# Fitting an antibody to an arginine-rich site on a DUF192 protein

Arginine poses a mixed chemical problem for a binder, since its charged, hydrogen-bonding tip sits on a long, largely nonpolar stalk. This site on a DUF192 domain-containing protein from Stenotrophomonas presented several arginines, scattered among small and hydrophobic residues in strands and loops. The structures and binding effects described here may be plausible, but all were computed and none was measured.

Target sequence: MQRLALYRQGHCLLADVGHARRWHQRARGLLLRAPLQPGQGLLIEPCASVHTCFMGYALDLVFLDRAQRVLGWRENLPPWRAAGLRGAHATLELPAGSLIGLGLQIGQALHWQPSPPAPSTDATDMETP

Starting antibody Fv: VH: EVQLQQSGAELVRAGSSVKMSCKASGYTFTDHYMNWVKQRPGQGLEWIGYIDPEDGDTKYNEKFKGKTTLTVDKSSSTAYMQLRSLTSEDSAVYFCARDLYEGNTSAFDYWGQGTTLTVSS VL: DISMTQGTSSLSARLGDRVTISCRASQDIQKLLNWYQQKPDGTVSLLIYYANKLHSGVPSRFSGSGSGTDYSLTISTLEQEDIATYFCQQDFTLSDTFGGGTKLEIK

Predicted structure:
């Protein structure tokens, strides 16, 4: 799964966002993964709706269009719920409370770059080209 | 001004299909999703689905999958709904309704006048 | 799916009365709730979106309130033209769900 970092005006807002694009990554979502920590997230694409069934923690959600512009969000979505937004192409899942610190605005374009390799999680940076 | 002009009343036999239209004017057709809503006599409103006029992408209420096909013709700014395998349960008024996106919310800001469908046995 | 319940299917009130119509969602919908008016001739109009925001051209006697699961539409001074059926709708998920409607009559 590709890792992305979110930037705004040259500042890194999120350092470690998984990019779930394949059907099995999108279907699984956050299930059977370690809980998201501050600065982490999961960007699911394509995706206009998510659920929190079988989760033990709440999420903040951001809905994005095809140009990665913010269409809307949901705050503190508890377990065993669903949420979605018409017109969304991608959904960003974050730890509950993350939206307060991000200061997102409707229509704002999000700029993604590949995450820098993490020393502990990217122990294969010398193994593969 | 925004207008959604729907096609006229239909009387059709059970087992057949029907295609009704919703012609949009007064706005850029591809900028807003088009929804369809069913209302049986004496009953409430029931959402059928929506279509993105830009690329034809659709989302259906599970109850209406297999019954309904939504399409658009961008050149005429017209949305269509086809209903198949008609039964008496399909007798209703059908509305088209435009999405309004404003802030973090979406609502149906303009509605067509409705098309009455009567299914005879 | 989110179910929307309007506990009263019919209300009667006198001209000039303050009228309140309620709507309850089966889960917290975070104010993503709209109100529609259907006139006796079948015409449907948007009144309120995002729980309490008045759509352009709607008279100021209409207002909306609520949060979480419980929402209300209020008509401060009932007028003859307000004879209609009123529907709430949630916009929290992709599958829009309407309340059953509340028919408002004069008398």
């Amino acid at each position: 799964m590709q890792r992305l970092a979110l930037y705004r005006q040259g500042h890194c807002l999120l350092a470690d966002v998984g990019h779930a694009r394949r059907w099995h990554q999108r279907a699984r979502g956050l299930l059977l993964r370690a809980p998201l920590q501050p600065g982490q997230g999961l960007l699911i694409e394509p995706c206009a709706s998510v659920h929190t069934c079988f989760m033990g923690y709440a999420l903040d959600l951001v809905f994005l269009d095809r140009a990665q512009r913010v269409l809307g969000w949901r705050e503190n979505l508890p377990p065993w719920r669903a949420a979605g937004l018409r017109g969304a192409h991608a959904t960003l899942e974050l730890p509950a409370g993350s939206l307060i610190g991000l200061g997102l605005q409707i229509g704002q374009a999000l700029h993604w770059q590949p995450s820098p390799p993490a020393p502990s999680t990217d122990a294969t940076d010398m193994e593969t080209p | 001004e925004v207008q959604l002009q729907q096609s006229g009343a239909e009387l059709v036999r059970a087992g057949s299909s029907v295609k009704m239209s919703c012609k949009a004017s007064g706005y850029t057709f591809t900028d807003h999703y088009m929804n369809w809503v069913k209302q049986r006599p004496g009953q409430g409103l029931e959402w059928i689905g929506y279509i993105d006029p830009e690329d034809g992408d659709t989302k259906y209420n599970e109850k209406f999958k297999g019954k309904t096909t939504l399409t658009v013709d961008k050149s005429s700014s017209t949305a269509y709904m086809q209903l198949r395998s008609l039964t008496s349960e399909d007798s209703a008024v059908y509305f088209c309704a435009r999405d309004l996106y404003e802030g973090n919310t979406s609502a149906f800001d303009y509605w067509g006048q409705g098309t009455t469908l009567t299914v005879s046995s | 799916d989110i179910s929307m319940t309007q506990g009263t299917s019919s209300l009667s009130a006198r001209l000039g009365d303050r009228v309140t119509i309620s709507c309850r969602a089966s889960q917290d919908i975070q104010k993503l709730l709209n109100w529609y008016q259907q006139k006796p001739d079948g015409t449907v109009s948007l009144l309120i979106y995002y729980a309490n925001k008045l759509h352009s051209g709607v008279p100021s006697r209409f207002s909306g309130s609520g949060s979480g699961t419980d929402y209300s539409l209020t008509i401060s001074t009932l007028e003859q033209e307000d004879i209609a059926t009123y529907f709430c709708q949630q916009d929290f998920t992709l599958s829009d769900t309407f309340g059953g409607g509340t028919k408002l009559e004069i008398k």

HC and LC mark the antibody's heavy and light chains, each numbered sequentially, and residues with no chain label belong to the target.

## 1. Tryptophan at HC 50 and tyrosine at LC 92

The first mutant had tryptophan in place of HC Tyr50, which lay against Arg86, and tyrosine in place of LC Phe92. That phenylalanine nestled among Arg74, Leu77, Ala82 and Ala83, while its backbone hydrogen-bonded to Arg74 and Gly84.

By the model, the mutant was far less likely to bind than the starting design, which remained the reference. No reliable bound arrangement emerged. Either enlarged ring may have crowded its neighbors, but their effects could not be separated.

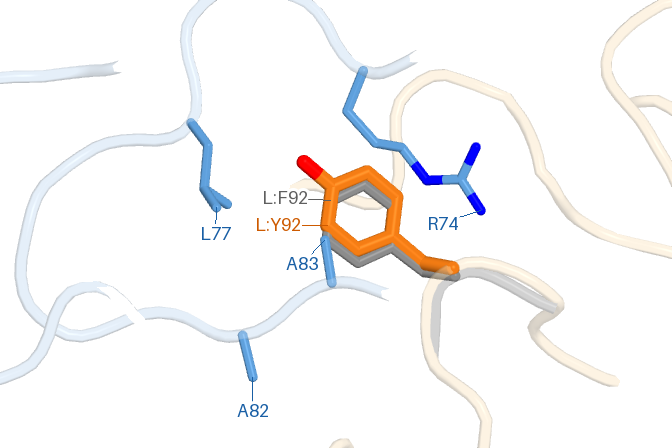
Tyrosine (orange) in place of LC Phe92 (gray), with target residues Arg74, Leu77, Ala82 and Ala83 in blue. Here and below, any dashes link polar atoms that lie close in one sampled model; a bond that most other predictions lack is treated as absent in the text.

## 2. Aspartate at HC 104

Next came aspartate in place of HC Asn104, a CDR-H3 residue that rested on Gly72 and hydrogen-bonded to the backbone of Trp73.

Predicted binding was much weaker, and the antibody could not be placed with confidence. Aspartate has nearly the shape of asparagine but is charged and lacks its hydrogen-bond donor, so the target's backbone probably needed the neutral amide.

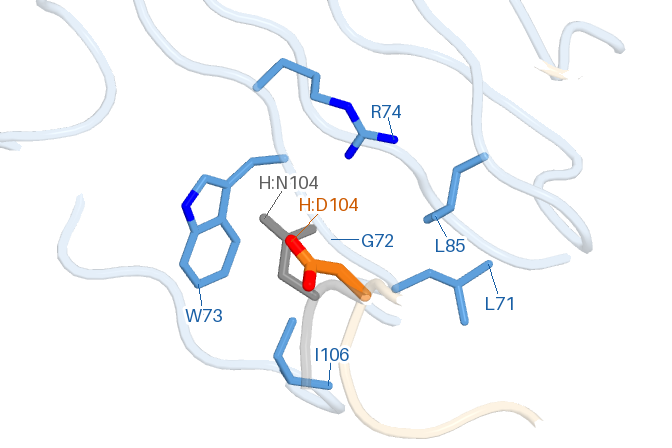
Aspartate in place of HC Asn104, near the target's Leu71, Gly72, Trp73 and Ile106.

## 3. Lysine at HC 106 and valine at LC 92

This mutant carried lysine in place of HC Ser106, a hydrogen-bond partner of Arg86, and valine in place of LC Phe92, the ring beside Arg74 and Leu77.

The pair was computed to be strongly unfavorable and gave no dependable complex. Lysine may have been repelled by Arg86, or valine may have filled too little of the space left by the ring.

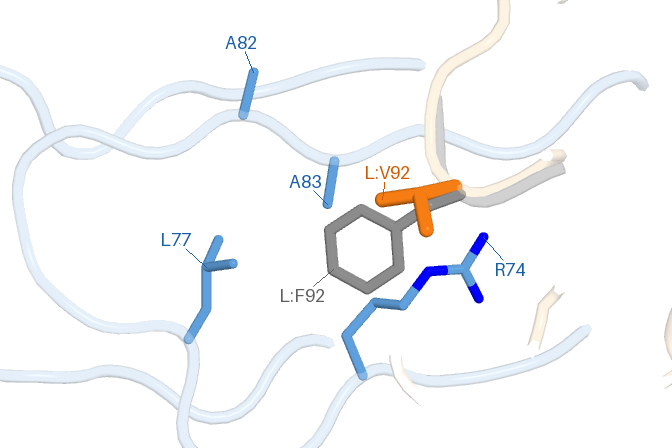
Valine in place of LC Phe92, laid onto the earlier design's pose beside Arg74, Leu77, Ala82 and Ala83.

## 4. Tryptophan at LC 27

In CDR-L1, tryptophan was put in place of LC Gln27, which had leaned on Arg81.

Predicted affinity was higher, and this mutant became the reference. The indole kept the contact with Arg81 and also reached Ala82. A broad aromatic face is a good partner for arginine, which plausibly accounted for the gain.

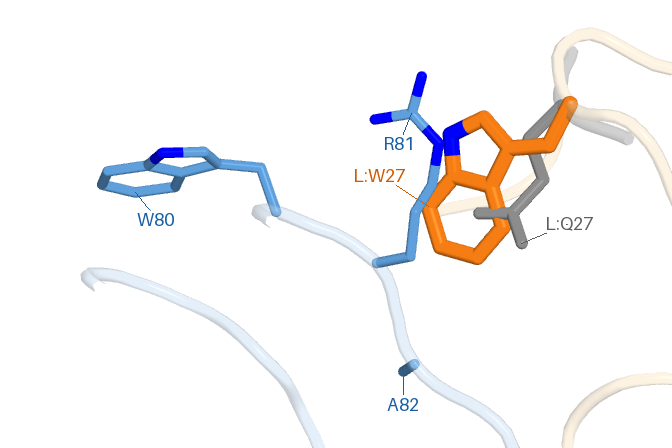
Tryptophan in place of LC Gln27, with the target's Trp80, Arg81 and Ala82.

## 5. Threonine at HC 99 and leucine at LC 50

Threonine went in place of HC Asp99, which touched Arg86 and formed a salt bridge with it. Alongside came leucine in place of LC Tyr50, a CDR-L2 residue with no persistent target contact.

The mutant was expected to be a stronger binder, and both replacements were carried forward. HC Thr99 still lay against Arg86 without the salt bridge, and LC Leu50 made no lasting contact. The backbone of LC Leu94 gained a hydrogen bond to Arg86, while HC Phe108 lost touch with it. The arginine may have settled into a better position, though neither replacement could be credited alone.

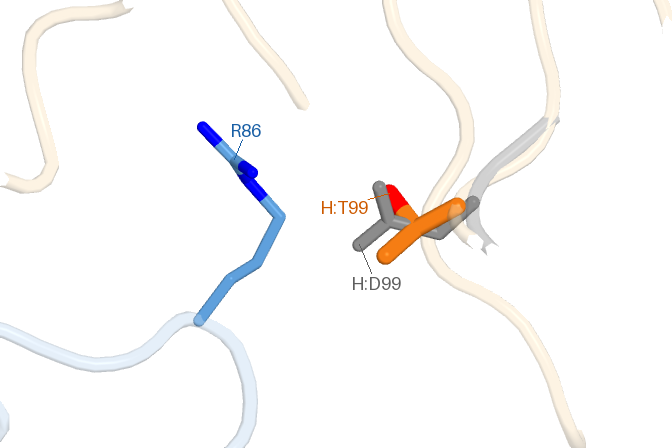
Threonine in place of HC Asp99, beside the target's Arg86.

## 6. Asparagine at HC 55 and glycines at LC 30 and 93

Here asparagine stood in place of HC Asp55, and glycine in place of both LC Gln30 and LC Thr93. The old residues had supplied, respectively, a salt bridge to Arg66, a hydrogen bond to the Glu75 backbone and packing against Ala82.

Predicted binding was far weaker than for the reference, with no convincing pose to inspect. The lost charge, the lost side chains and greater loop flexibility could each have contributed.

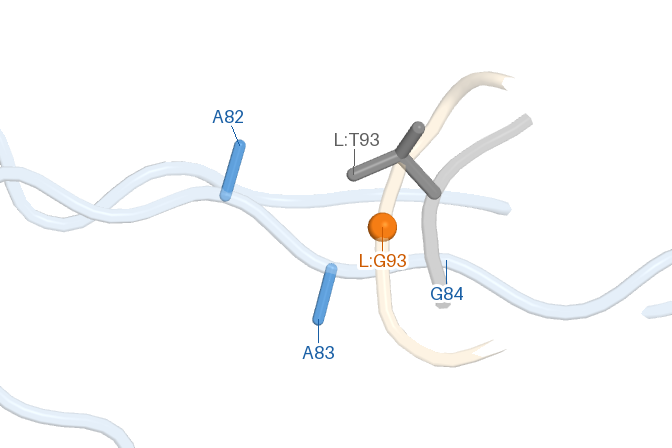
Glycine in place of LC Thr93, with the target's Ala82, Ala83 and Gly84.

## 7. Aspartate at HC 33 and isoleucine at LC 92

This mutant had aspartate in place of HC Tyr33, which covered Arg86 and Gly87, and isoleucine in place of LC Phe92, whose ring met Arg74, Leu77 and Ala83.

The combination was computed to be unfavorable. HC Asp33 only grazed the target, and LC Ile92 retained just the backbone hydrogen bond with Gly84. Losing aromatic packing was the likely cost, and an acid near Arg86 did not make up for it.

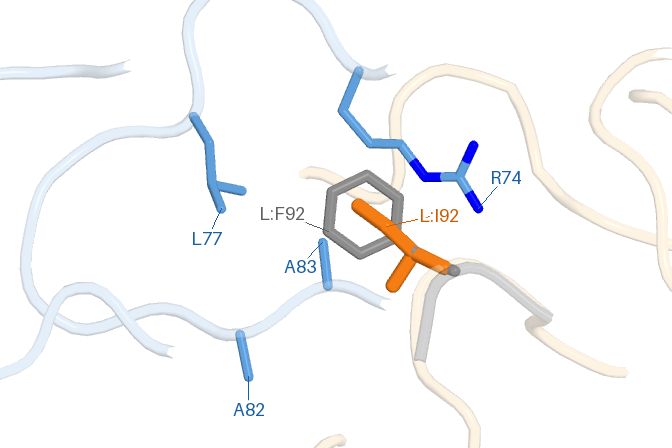
Isoleucine in place of LC Phe92, among the target's Arg74, Leu77, Ala82 and Ala83.

## 8. Phenylalanine at LC 32

The sole replacement was phenylalanine in place of LC Leu32, which sat against Arg74.

Predicted affinity was essentially unchanged, so the reference kept its leucine. The ring also sat against Arg74, apparently doing the same job. Elsewhere, HC Trp47 met Arg86 and HC Asn104 formed a backbone-to-backbone hydrogen bond with Leu71, without evident benefit.

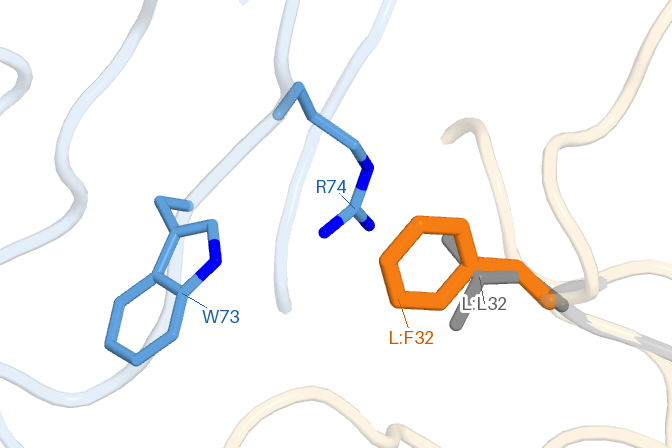
Phenylalanine in place of LC Leu32, beside the target's Trp73 and Arg74.

## 9. Tryptophan at HC 101

Tryptophan was tried in place of HC Tyr101, which in the current reference only brushed Arg86 and Gly87.

By the model, binding was about as likely as before, and the tyrosine stayed. The indole found no stable contact, although the HC Asn104 bond to Leu71 appeared again. With the old ring so loosely engaged, there was probably little to lose.

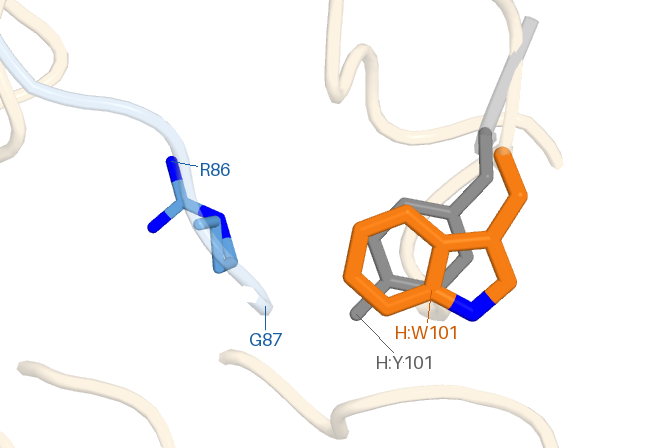
Tryptophan in place of HC Tyr101, with the target's Arg86 and Gly87.

## 10. Serine at LC 91

In CDR-L3, serine went in place of LC Asp91, which made only glancing contact with Arg74 and Gly84.

The mutant was expected to be a much weaker binder. Yet the serine's backbone hydrogen-bonded to Arg74, and HC Tyr101 bonded to the Arg86 backbone, so the contacts did not explain the result. The aspartate may have supported the loop or attracted the basic site from a distance.

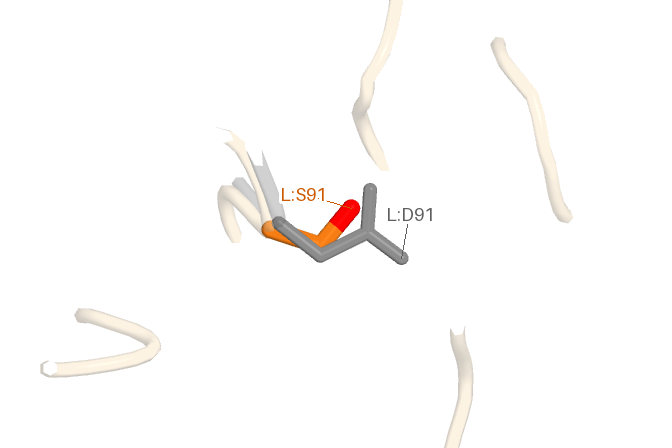
Serine in place of LC Asp91, with the old binder laid onto the new pose and no target residue near enough to draw.

## 11. Lysine at HC 31, glycine at HC 102 and phenylalanine at LC 32

This mutant combined lysine in place of HC Asp31, glycine in place of HC Glu102 and, again, phenylalanine in place of LC Leu32. Neither acid had a consistent target contact, while the leucine touched Arg74.

Predicted binding was stronger, and all three entered the reference. HC Lys31 remained unengaged, HC Gly102 skimmed Leu71 and Ile106, and LC Phe32 lay on Arg74. HC Tyr101 now hydrogen-bonded to Asp65 and rested on Leu71, whose backbone paired with that of HC Asn104. Since the phenylalanine alone had been neutral, the HC replacements probably mattered, perhaps because glycine let CDR-H3 settle closer.

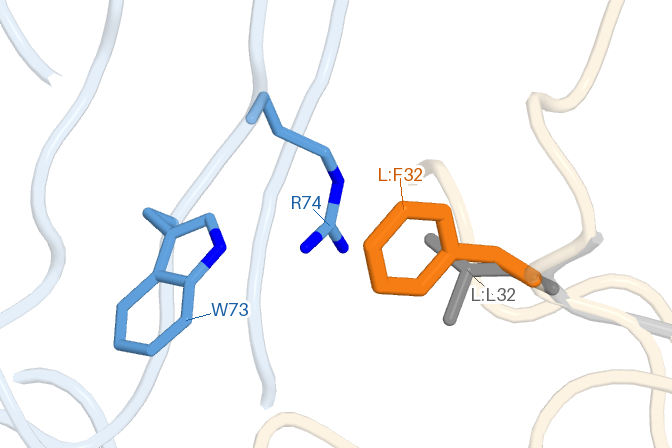
Phenylalanine in place of LC Leu32 in this mutant, with the target's Trp73 and Arg74.

## 12. Lysine at HC 104, glutamine at LC 27 and asparagine at LC 32

Lysine went in place of HC Asn104, which ran along Leu71, Gly72 and Trp73. With it came glutamine in place of LC Trp27 and asparagine in place of LC Phe32, rings that had covered Arg81 and Arg74, respectively.

Predicted affinity was much lower. HC Lys104 kept the Leu71 bond and touched Gly72, Trp73 and Ile106, but lost the hydrogen bond to Trp73. LC Gln27 hydrogen-bonded to Arg81, and LC Asn32 scarcely reached Arg74. The new contacts seemingly could not replace the amide's bond and the nonpolar cover on the arginines.

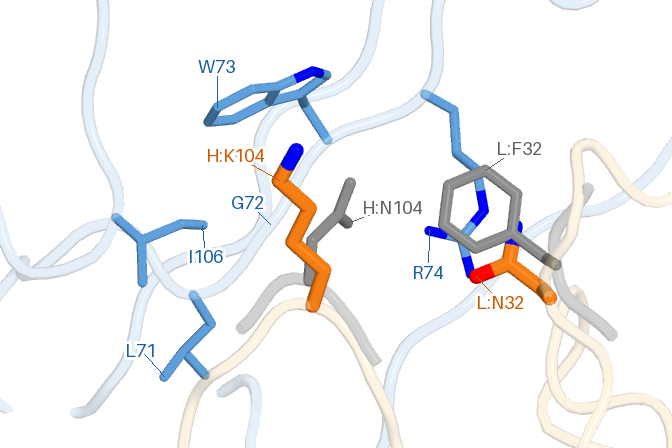
Lysine in place of HC Asn104 and asparagine in place of LC Phe32, with Leu71, Gly72, Trp73, Arg74 and Ile106.

## 13. Valine at HC 104 and isoleucine at LC 92

Valine stood in place of HC Asn104, the partner of the Leu71 and Trp73 backbones, and isoleucine in place of LC Phe92, which touched Arg74, Leu77 and Ala83.

Together they were computed to be highly unfavorable. HC Val104 touched Gly72 and Ile106 without hydrogen bonding, LC Ile92 kept only its Gly84 bond, and HC Tyr101 let go of Asp65. These branched side chains apparently reproduced neither the amide's polarity nor the ring's reach.

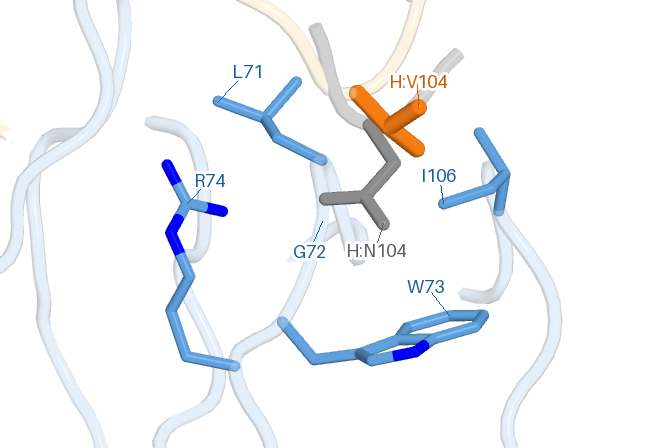
Valine in place of HC Asn104, near the target's Leu71, Gly72, Trp73 and Ile106.

## 14. Phenylalanine at HC 105 and tryptophan at HC 106

This mutant had phenylalanine in place of HC Thr105, which lightly touched Leu85, and tryptophan in place of HC Ser106, which lay against Arg86 and hydrogen-bonded to its backbone.

It was less likely to bind, by the model. HC Phe105 found no steady partner, whereas HC Trp106 kept the serine's contacts and added Leu85. However, HC Asp52 lost its salt bridge to Arg66 and HC Tyr101 its bond to Asp65, suggesting that the added bulk displaced nearby loops.

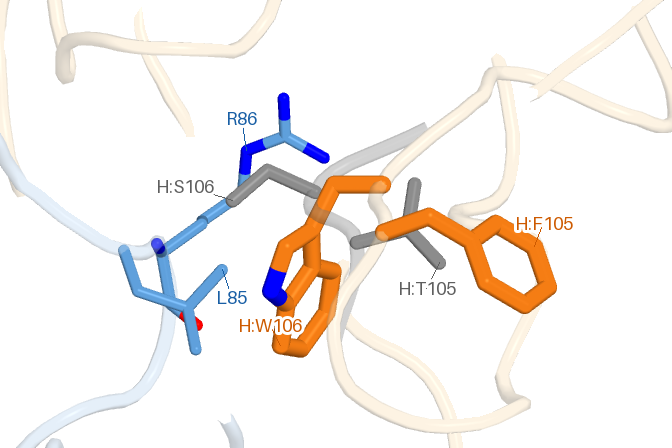
Tryptophan in place of HC Ser106 and phenylalanine in place of HC Thr105, beside Leu85 and Arg86.

## What the predictions favored

Mutant 11 was the best design, with much stronger predicted binding than the start. It carried HC Lys31, HC Thr99 and HC Gly102, together with LC Trp27, LC Phe32 and LC Leu50.

Final sequence: VH: EVQLQQSGAELVRAGSSVKMSCKASGYTFTKHYMNWVKQRPGQGLEWIGYIDPEDGDTKYNEKFKGKTTLTVDKSSSTAYMQLRSLTSEDSAVYFCARTLYGGNTSAFDYWGQGTTLTVSS VL: DISMTQGTSSLSARLGDRVTISCRASWDIQKFLNWYQQKPDGTVSLLIYLANKLHSGVPSRFSGSGSGTDYSLTISTLEQEDIATYFCQQDFTLSDTFGGGTKLEIK

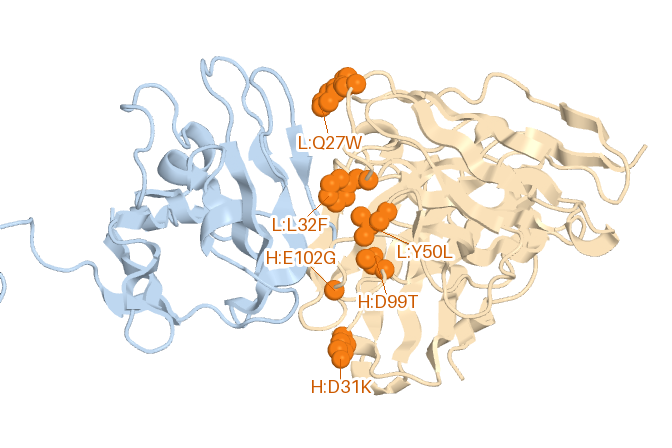
The whole final complex, with the target pale blue, the antibody pale orange and side chains that differ from the start as orange spheres.

The predictions favored surrounding most of the site's arginines with aromatic or nonpolar side chains. Arg86 lay among HC Tyr33, HC Trp47, HC Tyr50, HC Thr99 and LC Leu94, with hydrogen bonds from the small, polar HC Asn35 and HC Ser106. Arg81 was better served by tryptophan than glutamine at LC 27, while Arg74 accepted leucine or phenylalanine at LC 32. Phenylalanine appeared to suit LC 92, although it was never replaced alone.

Among the polar contacts, the model favored asparagine at HC 104 against the target's backbone. The best design also had HC Tyr101 on Asp65, LC Gln30 on the Glu75 backbone, and HC Asp52 and HC Asp55 paired with Arg66. The predictions argued against removing the acid at LC 91, putting large rings at both HC 105 and HC 106, or adding acids simply because the site was basic.